Mutating a nanobody against a plasmid stabilization protein

The starting design is a 124-residue nanobody that sits against the helices and an early strand of its target, a plasmid stabilization system protein from Planctomycetaceae. All structures and binding effects here are computed; none are measured.

Target: MARIILTAAAKNDLATIWSYIANDNPTAADKLLAQIDATFDLIRKSSDIGFSVENISPGLRCKPVKRNYLIFYKVSDSDIYIVHVLHAARDYERLFPS

Starting design: DVQLVESGGGLVHPGGSLRLSCAASGRTFSDYLMGWFRQAPGKDREFVAAISSSGGSTYYADSVQGRFTISRDNDKNSVYLQMNSLKPEDTAVYYCAALLFVDSDSGGILRRYWGRGTQVTVSS

Structure prediction before any mutation:
């Protein structure tokens, strides 16, 4: 079975989401993290569920989540590497190598 | 399966210090974010500070930056909040919280836990 592997950058993104949203509403932050986690499981079951964003980085895929968050991931050796989890309004293209 | 136990709360005069502790019971986890939230009477719960298990990442609310220091002991799955220069505005119930990153083939890799809270009162 494919594994979800969180990169250091993705863990930092999740920590930022948790701390930032929880500053206003801890219940909303908890709900968003639950939705992100459920989406990780969907990606594990079918890694082609997200859309390709080759224009940002080779092999990169993106799966949207509620509240305008985006999961960026790559597939390598049947495992799924979560590279970033970011708000859609962010200028996120600058976070990926060209 | 994981319980968070806070301690170290109490009554202190303005300008004083307290050190809060939070221990996670259960298996040792190598990969987590732990931290502190607080809720003052009549207000919404707010973020205070968090620290990652990797030791490189700390996070602070603007209102406590420079006065509070979060630290950890990974061998005990514990975090500490050193609270200096306390103000009446810091009066609240302080809750420990954790976000665990677990390896799982069956989903549920972001596990979230809340403690019961410990009272901190800052008054003259």
């Amino acid at each position: 079975m494919a594994r979800i592997i969180l990169t250091a950058a993705a863990k930092n993104d999740l920590a930022t989401i948790w701390s930032y949203i929880a500053n206003d509403n801890p219940t909303a932050a908890d709900k968003l993290l639950a939705q992100i986690d459920a989406t990780f499981d969907l990606i594990r079951k079918s890694s082609d569920i997200g859309f390709s964003v080759e224009n940002i980085s080779p092999g990169l895929r993106c799966k949207p989540v509620k509240r305008n968050y985006l999961i960026f991931y790559k597939v390598s050796d049947s495992d799924i590497y979560i590279v970033h989890v970011l708000h859609a309004a962010r200028d996120y293209e600058r976070l990926f190598p060209s | 399966d994981v319980q968070l136990v806070e301690s170290g709360g109490g009554l202190v005069h303005p300008g004083g210090s307290l050190r809060l502790s939070c221990a996670a019971s259960g298996r040792t986890f190598s990969d987590y974010l732990m931290g502190w939230f607080r809720q003052a009477p009549g207000k919404d719960r707010e973020f205070v500070a968090a620290i990652s298990s990797s030791g490189g990442s700390t996070y602070y609310a603007d209102s406590v930056q420079g006065r509070f220091t979060i630290s950890r002991d990974n061998d005990k799955n514990s975090v500490y909040l050193q609270m200096n220069s306390l103000k009446p505005e810091d009066t609240a119930v302080y809750y420990c919280a954790a976000l665990l990153f677990v390896d799982s083939d069956s989903g549920g890799i972001l596990r979230r836990y809340w403690g019961r809270g410990t009272q901190v009162t800052v008054s003259s």

Numbering is sequential along each chain. The binder's Leu33, Phe37 and Ala97 gather around target Trp18. Its long CDR3 loop sets Phe101, Ile109 and Leu110 against a hydrophobic patch including target Leu6, Leu14 and Phe40, while its Arg112 forms a salt bridge with target Asp30. Each candidate is built from, and compared with, the incumbent, the best design so far. All mutations are in the binder.

Should leucine 110 to glycine be avoided?

Prediction: Yes, binding drops. Leu110 rests against target Leu14, Asp37 and Phe40, and glycine has no side chain to fill that space. The candidate cannot be placed reliably, so lost packing is only the likely cause.

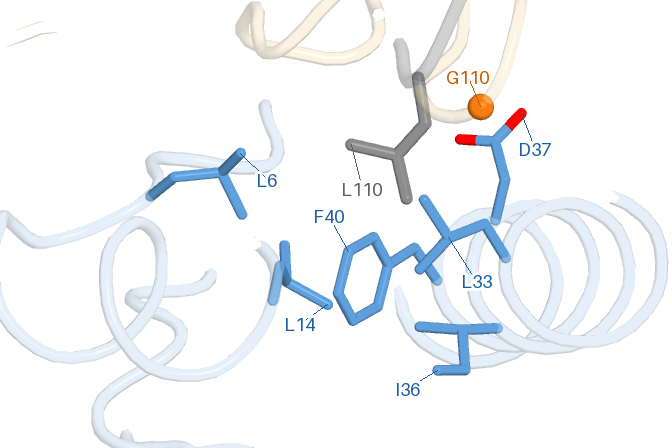
Leucine 110 to glycine is shown with the old side chain gray, the new residue orange, and target residues including Leu14 and Phe40 blue. Dashes in these pictures mark polar contacts in a single prediction; only those that persist from model to model count as bonds in the text.

Does serine 104 to glutamate, with leucine 110 to phenylalanine, raise binding?

Prediction: It doesn't; it lowers it sharply. Ser104 in CDR3 has no stable target contact, while a rigid ring at 110 may crowd target Leu14 and Phe40. No dependable complex emerges, and neither mutation can be blamed alone.

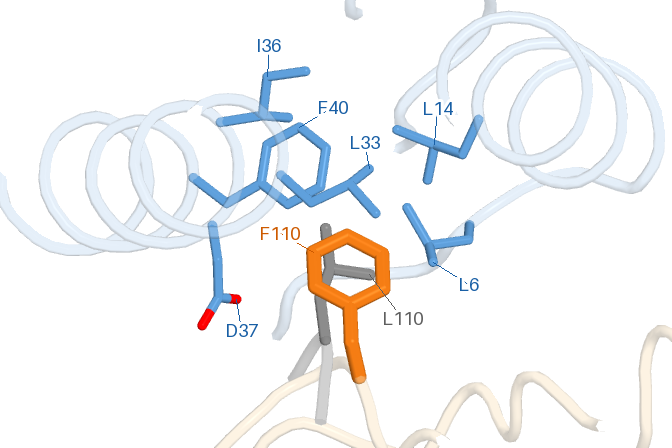
Leucine 110 to phenylalanine appears beside target Leu14, Asp37 and Phe40.

True or false: would phenylalanine 101 to tyrosine outperform the incumbent?

Prediction: False, it would underperform. Tyrosine still touches target Leu6 and Lys11 but loses Leu14, perhaps because its hydroxyl suits this greasy spot poorly. Binder Asp31 also stops packing against Lys11, though binder Tyr59 gains a hydrogen bond to target Thr16.

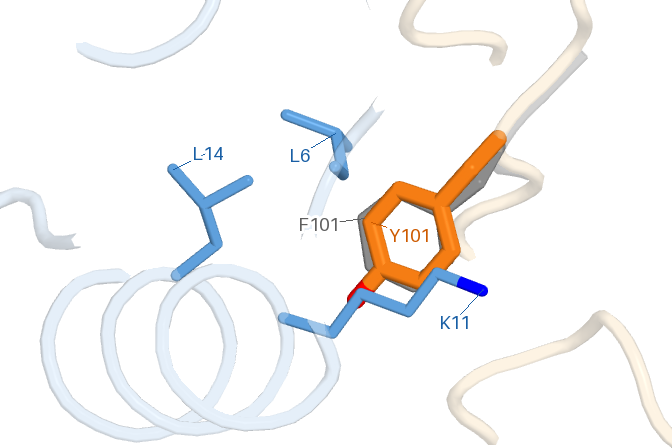
Phenylalanine 101 to tyrosine appears beside target Leu6, Lys11 and Leu14.

Which way does binding move with phenylalanine 101 to asparagine?

Prediction: Steeply downward. A small polar amide probably cannot replace the ring against target Leu6, Lys11 and Leu14, although the modelled complex is too uncertain to inspect.

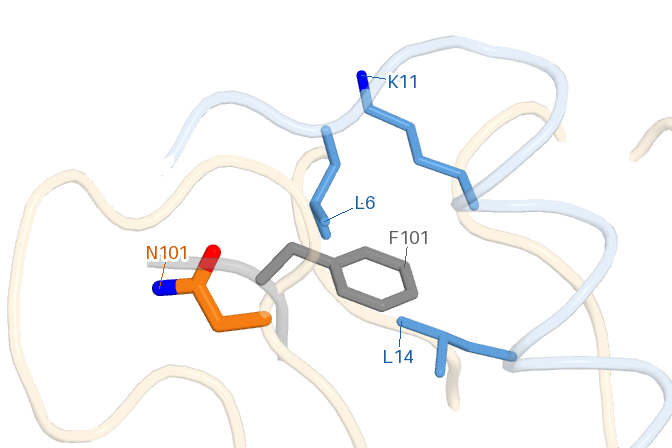
Phenylalanine 101 to asparagine appears beside target Leu6, Lys11 and Leu14.

Does isoleucine 109 to tyrosine improve, impair or maintain binding?

Prediction: It likely improves it, and this candidate becomes the incumbent. Tyrosine gives up target Leu6 but keeps Ile4, Phe40 and the backbone hydrogen bond to Asp37, adding hydrogen bonds to Asp41 and Arg44. A ring with a polar tip seems to suit this border between hydrophobic and charged surface. Binder Asp103 and Ser104 also gain hydrogen bonds to the target strand's backbone, at Leu6 and Ile4 respectively.

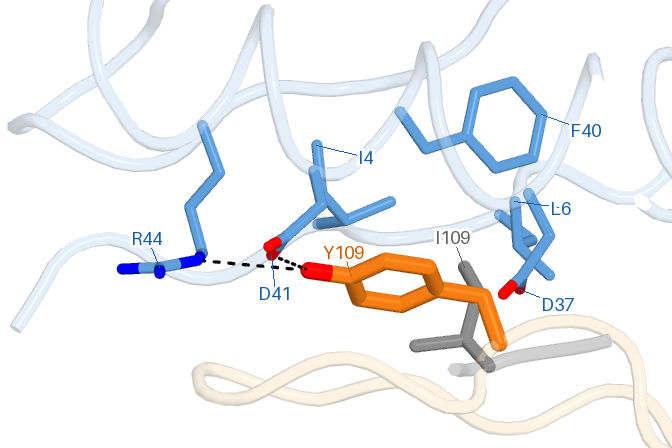
Isoleucine 109 to tyrosine appears beside target Ile4, Phe40, Asp41 and Arg44.

Consider serine 104 to tyrosine with arginine 112 to isoleucine. Does the pair raise, lower or preserve binding?

Prediction: It lowers it greatly. Isoleucine still touches target Asp30 and Leu33 but cannot form the salt bridge. Binder positions 103 and 104 also lose their hold on the target strand. Either mutation, or both, could be responsible.

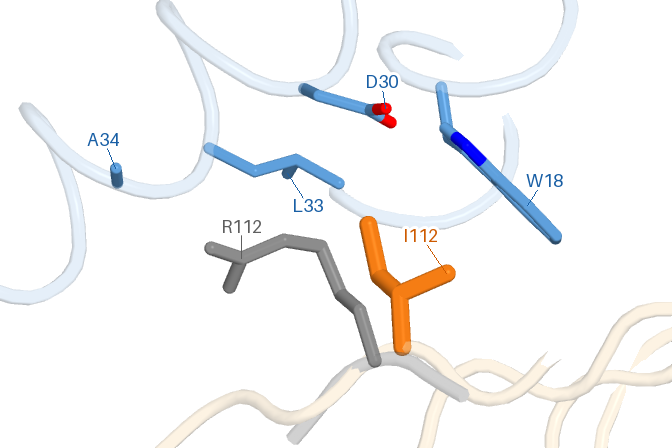
Arginine 112 to isoleucine appears beside target Asp30 and Leu33.

Should phenylalanine 101 to tryptophan be avoided?

Prediction: Yes, binding drops. Both rings meet target Leu6, Lys11 and Leu14, so the contacts do not explain the loss. The larger ring may simply fit less comfortably.

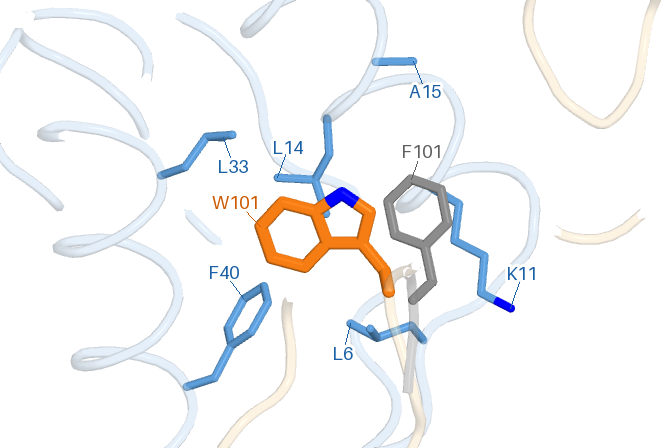
Phenylalanine 101 to tryptophan appears beside target Leu6, Lys11 and Leu14.

Does leucine 33 to phenylalanine in CDR1, with leucine 99 to phenylalanine in CDR3, raise binding?

Prediction: It doesn't; it lowers it. Binder position 33 keeps target Ala15 and Trp18, while position 99 keeps Trp18 but loses target Leu33. Binder Phe101 and Leu110 lose target Leu6 and Leu14 respectively, suggesting that the combined bulk displaces the loop.

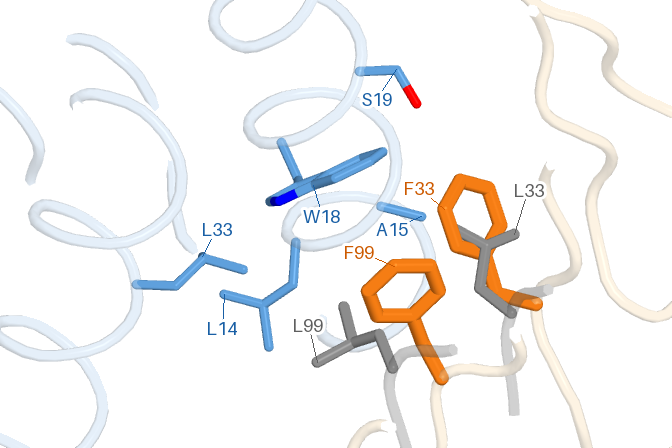
Leucines 33 and 99, each changed to phenylalanine, appear beside target Ala15, Trp18 and Leu33.

True or false: would tyrosine 109 to lysine outperform the incumbent?

Prediction: False, it would fall far behind. Lysine might seem a partner for target Asp37 or Asp41, but no reliable binding arrangement emerges. A flexible charged chain probably cannot replace tyrosine's packing against target Ile4 and Phe40.

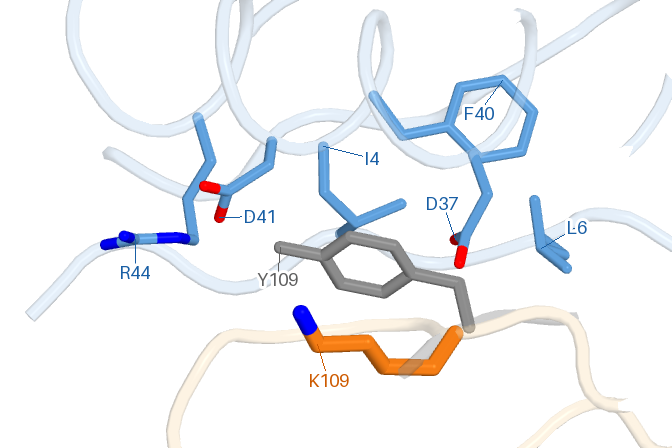
Tyrosine 109 to lysine appears beside target Asp37, Phe40 and Asp41.

Which way does binding move with leucine 99 to glycine?

Prediction: Far downward. The incumbent's Leu99 lies against target Trp18 and Leu33. Glycine may leave a cavity and loosen CDR3, though the candidate's placement is too uncertain to confirm this.

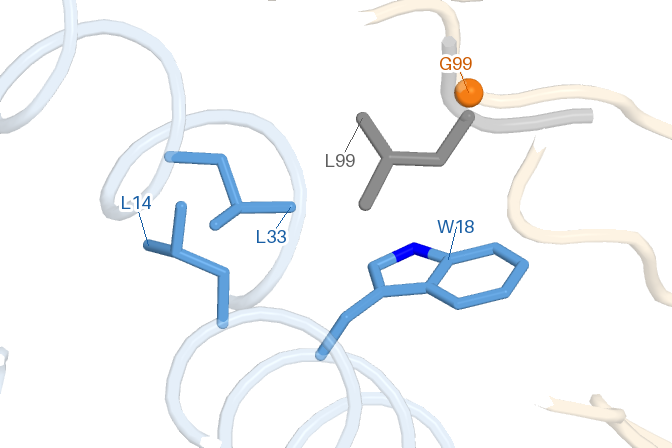
Leucine 99 to glycine appears beside target Leu14, Trp18 and Leu33.

Does aspartate 105 to tyrosine improve, impair or maintain binding?

Prediction: It likely maintains it, and the incumbent stays. This CDR3 position keeps target Met1, Arg3 and a backbone hydrogen bond to Arg44, while adding Ala2. Binder Gly107 gains a backbone hydrogen bond to target Asp41. Extra contacts need not mean stronger predicted binding.

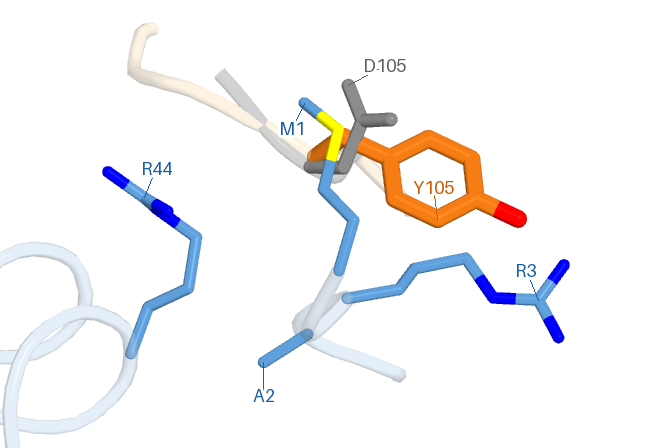
Aspartate 105 to tyrosine appears beside target Met1, Ala2, Arg3 and Arg44.

Consider arginine 112 to threonine. Does it raise, lower or preserve binding?

Prediction: It lowers it. Short, neutral threonine loses the salt bridge and only grazes target Trp18, Asp30 and Leu33. Binder Asp103 and Ser104 also release the target strand. Reach and positive charge appear to matter here.

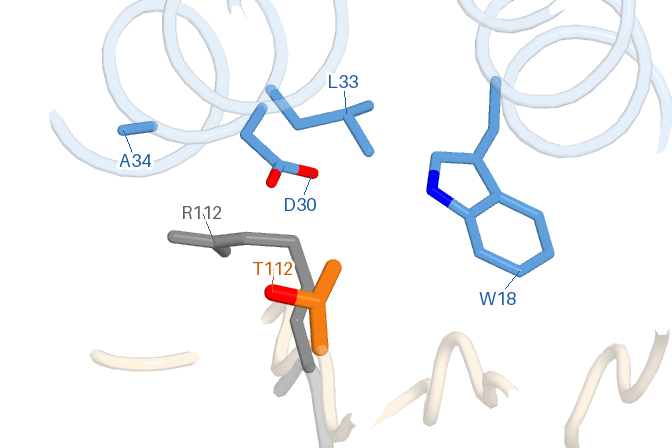
Arginine 112 to threonine appears beside target Trp18, Asp30 and Leu33.

Should serine 106 to asparagine be avoided?

Prediction: Not necessarily; it is about neutral, and is not carried forward. Both small polar residues merely brush target Asp41 and Arg44, so this CDR3 side chain probably contributes little.

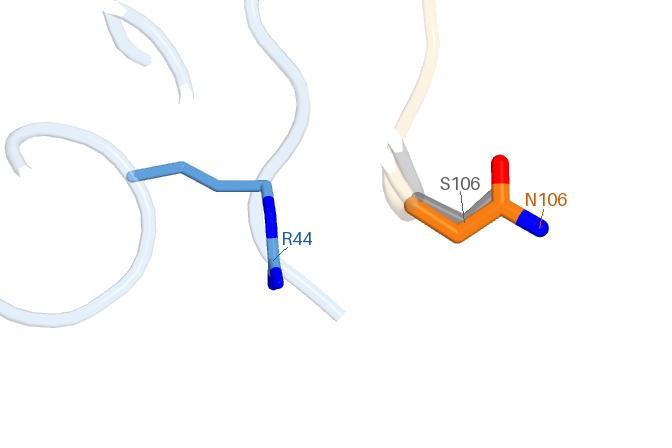
Serine 106 to asparagine appears beside target Arg44.

Does aspartate 103 to asparagine, with arginine 112 to lysine, raise binding?

Prediction: It does, and both mutations join the incumbent. Asn103 keeps the contact with target Ile5 and the hydrogen bond to Leu6's backbone. Lys112 loses target Leu33 but preserves the Asp30 salt bridge, and binder Tyr59 gains packing and a hydrogen bond with target Thr16. These modest shifts do not clearly explain the gain, and neither mutation can take sole credit.

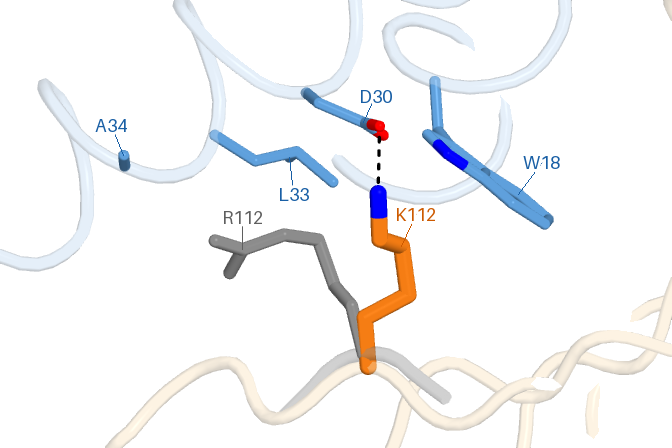
Arginine 112 to lysine appears beside target Trp18, Asp30 and Leu33.

True or false: would serine 57 to asparagine outperform the incumbent?

Prediction: False, the two would roughly tie, so serine stays. Ser57 in CDR2 has no lasting target contact, and asparagine only just reaches target Asn12, apparently too lightly to matter.

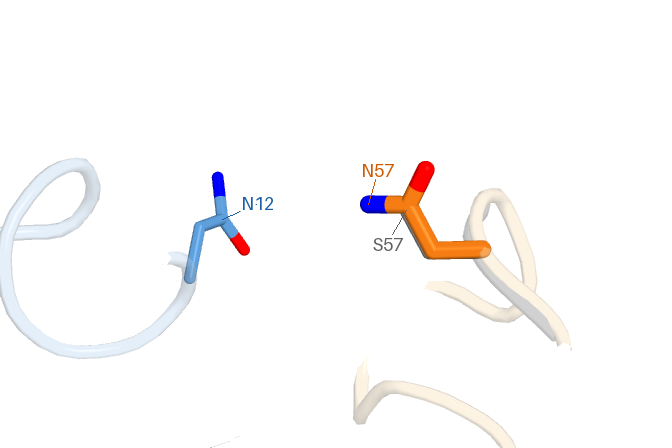
Serine 57 to asparagine appears beside target Asn12.

Which way does binding move with tyrosine 109 to aspartate?

Prediction: Sharply downward. The mutation removes the ring and would put negative charge near target Asp37 and Asp41. Lost packing and repulsion are plausible causes, but there is no trustworthy structure to check.

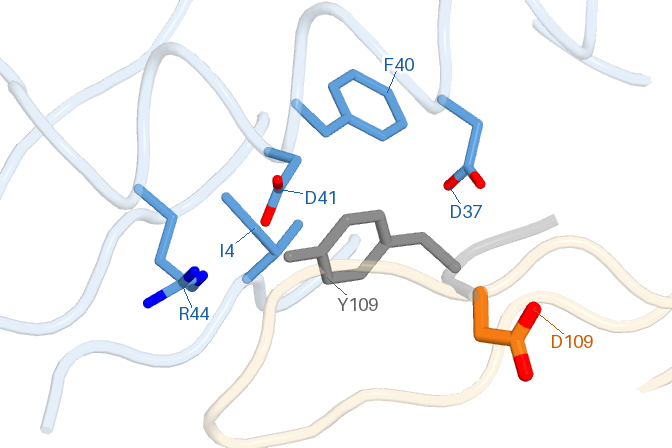
Tyrosine 109 to aspartate appears beside target Asp37, Phe40 and Asp41.

Does leucine 99 to valine improve, impair or maintain binding?

Prediction: It likely improves it, giving a new incumbent. Valine retains target Trp18 and Leu33. Binder Ala50 and Lys112 now also reach Trp18, with the lysine giving up packing on target Asp30 but keeping the salt bridge. A slightly smaller hydrophobic side chain may let its neighbors close in without the gap glycine would leave.

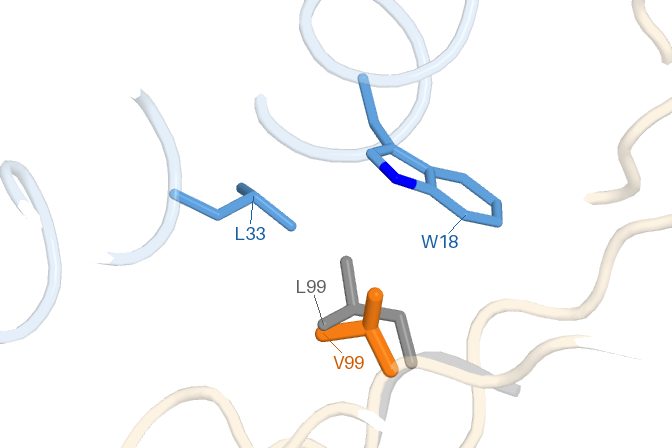
Leucine 99 to valine appears beside target Trp18 and Leu33.

The best design combines leucine 99 to valine, aspartate 103 to asparagine, isoleucine 109 to tyrosine and arginine 112 to lysine. It is predicted to bind far better than the start, with a confidently modelled interface.

Final design: DVQLVESGGGLVHPGGSLRLSCAASGRTFSDYLMGWFRQAPGKDREFVAAISSSGGSTYYADSVQGRFTISRDNDKNSVYLQMNSLKPEDTAVYYCAAVLFVNSDSGGYLRKYWGRGTQVTVSS

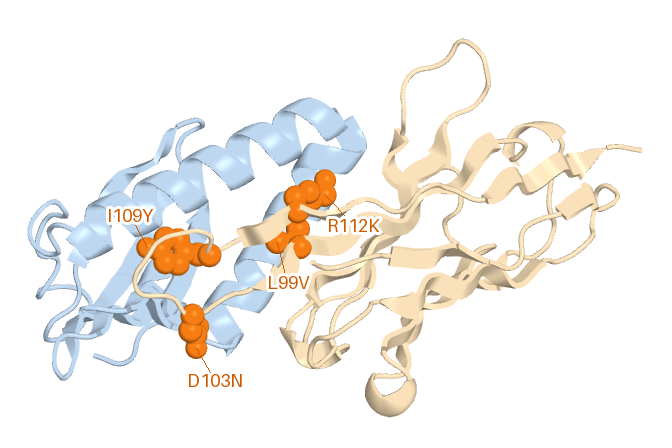
The final complex shows the target pale blue, the binder pale orange and the mutated side chains as orange spheres.

The predictions favor a binder that covers this target's hydrophobic face with closely fitted side chains. Binder Leu33, Phe37, Ala50 and Ala97 surround target Trp18, with compact valine the best residue tried at 99. Phenylalanine at 101 and leucine at 110 cover the patch around target Leu14.

At the edges, they favor tyrosine at 109 to span target Phe40, Asp41 and Arg44, a long positive side chain at 112 for target Asp30, and hydrogen bonds from Asn103 and Ser104 to the target strand. Binder positions 57, 105 and 106 tolerate the mutations tried. The predictions argue against glycine at 99 or 110, a larger or more polar residue at 101, charge at 109, losing the charge at 112, and paired phenylalanines at 33 and 99.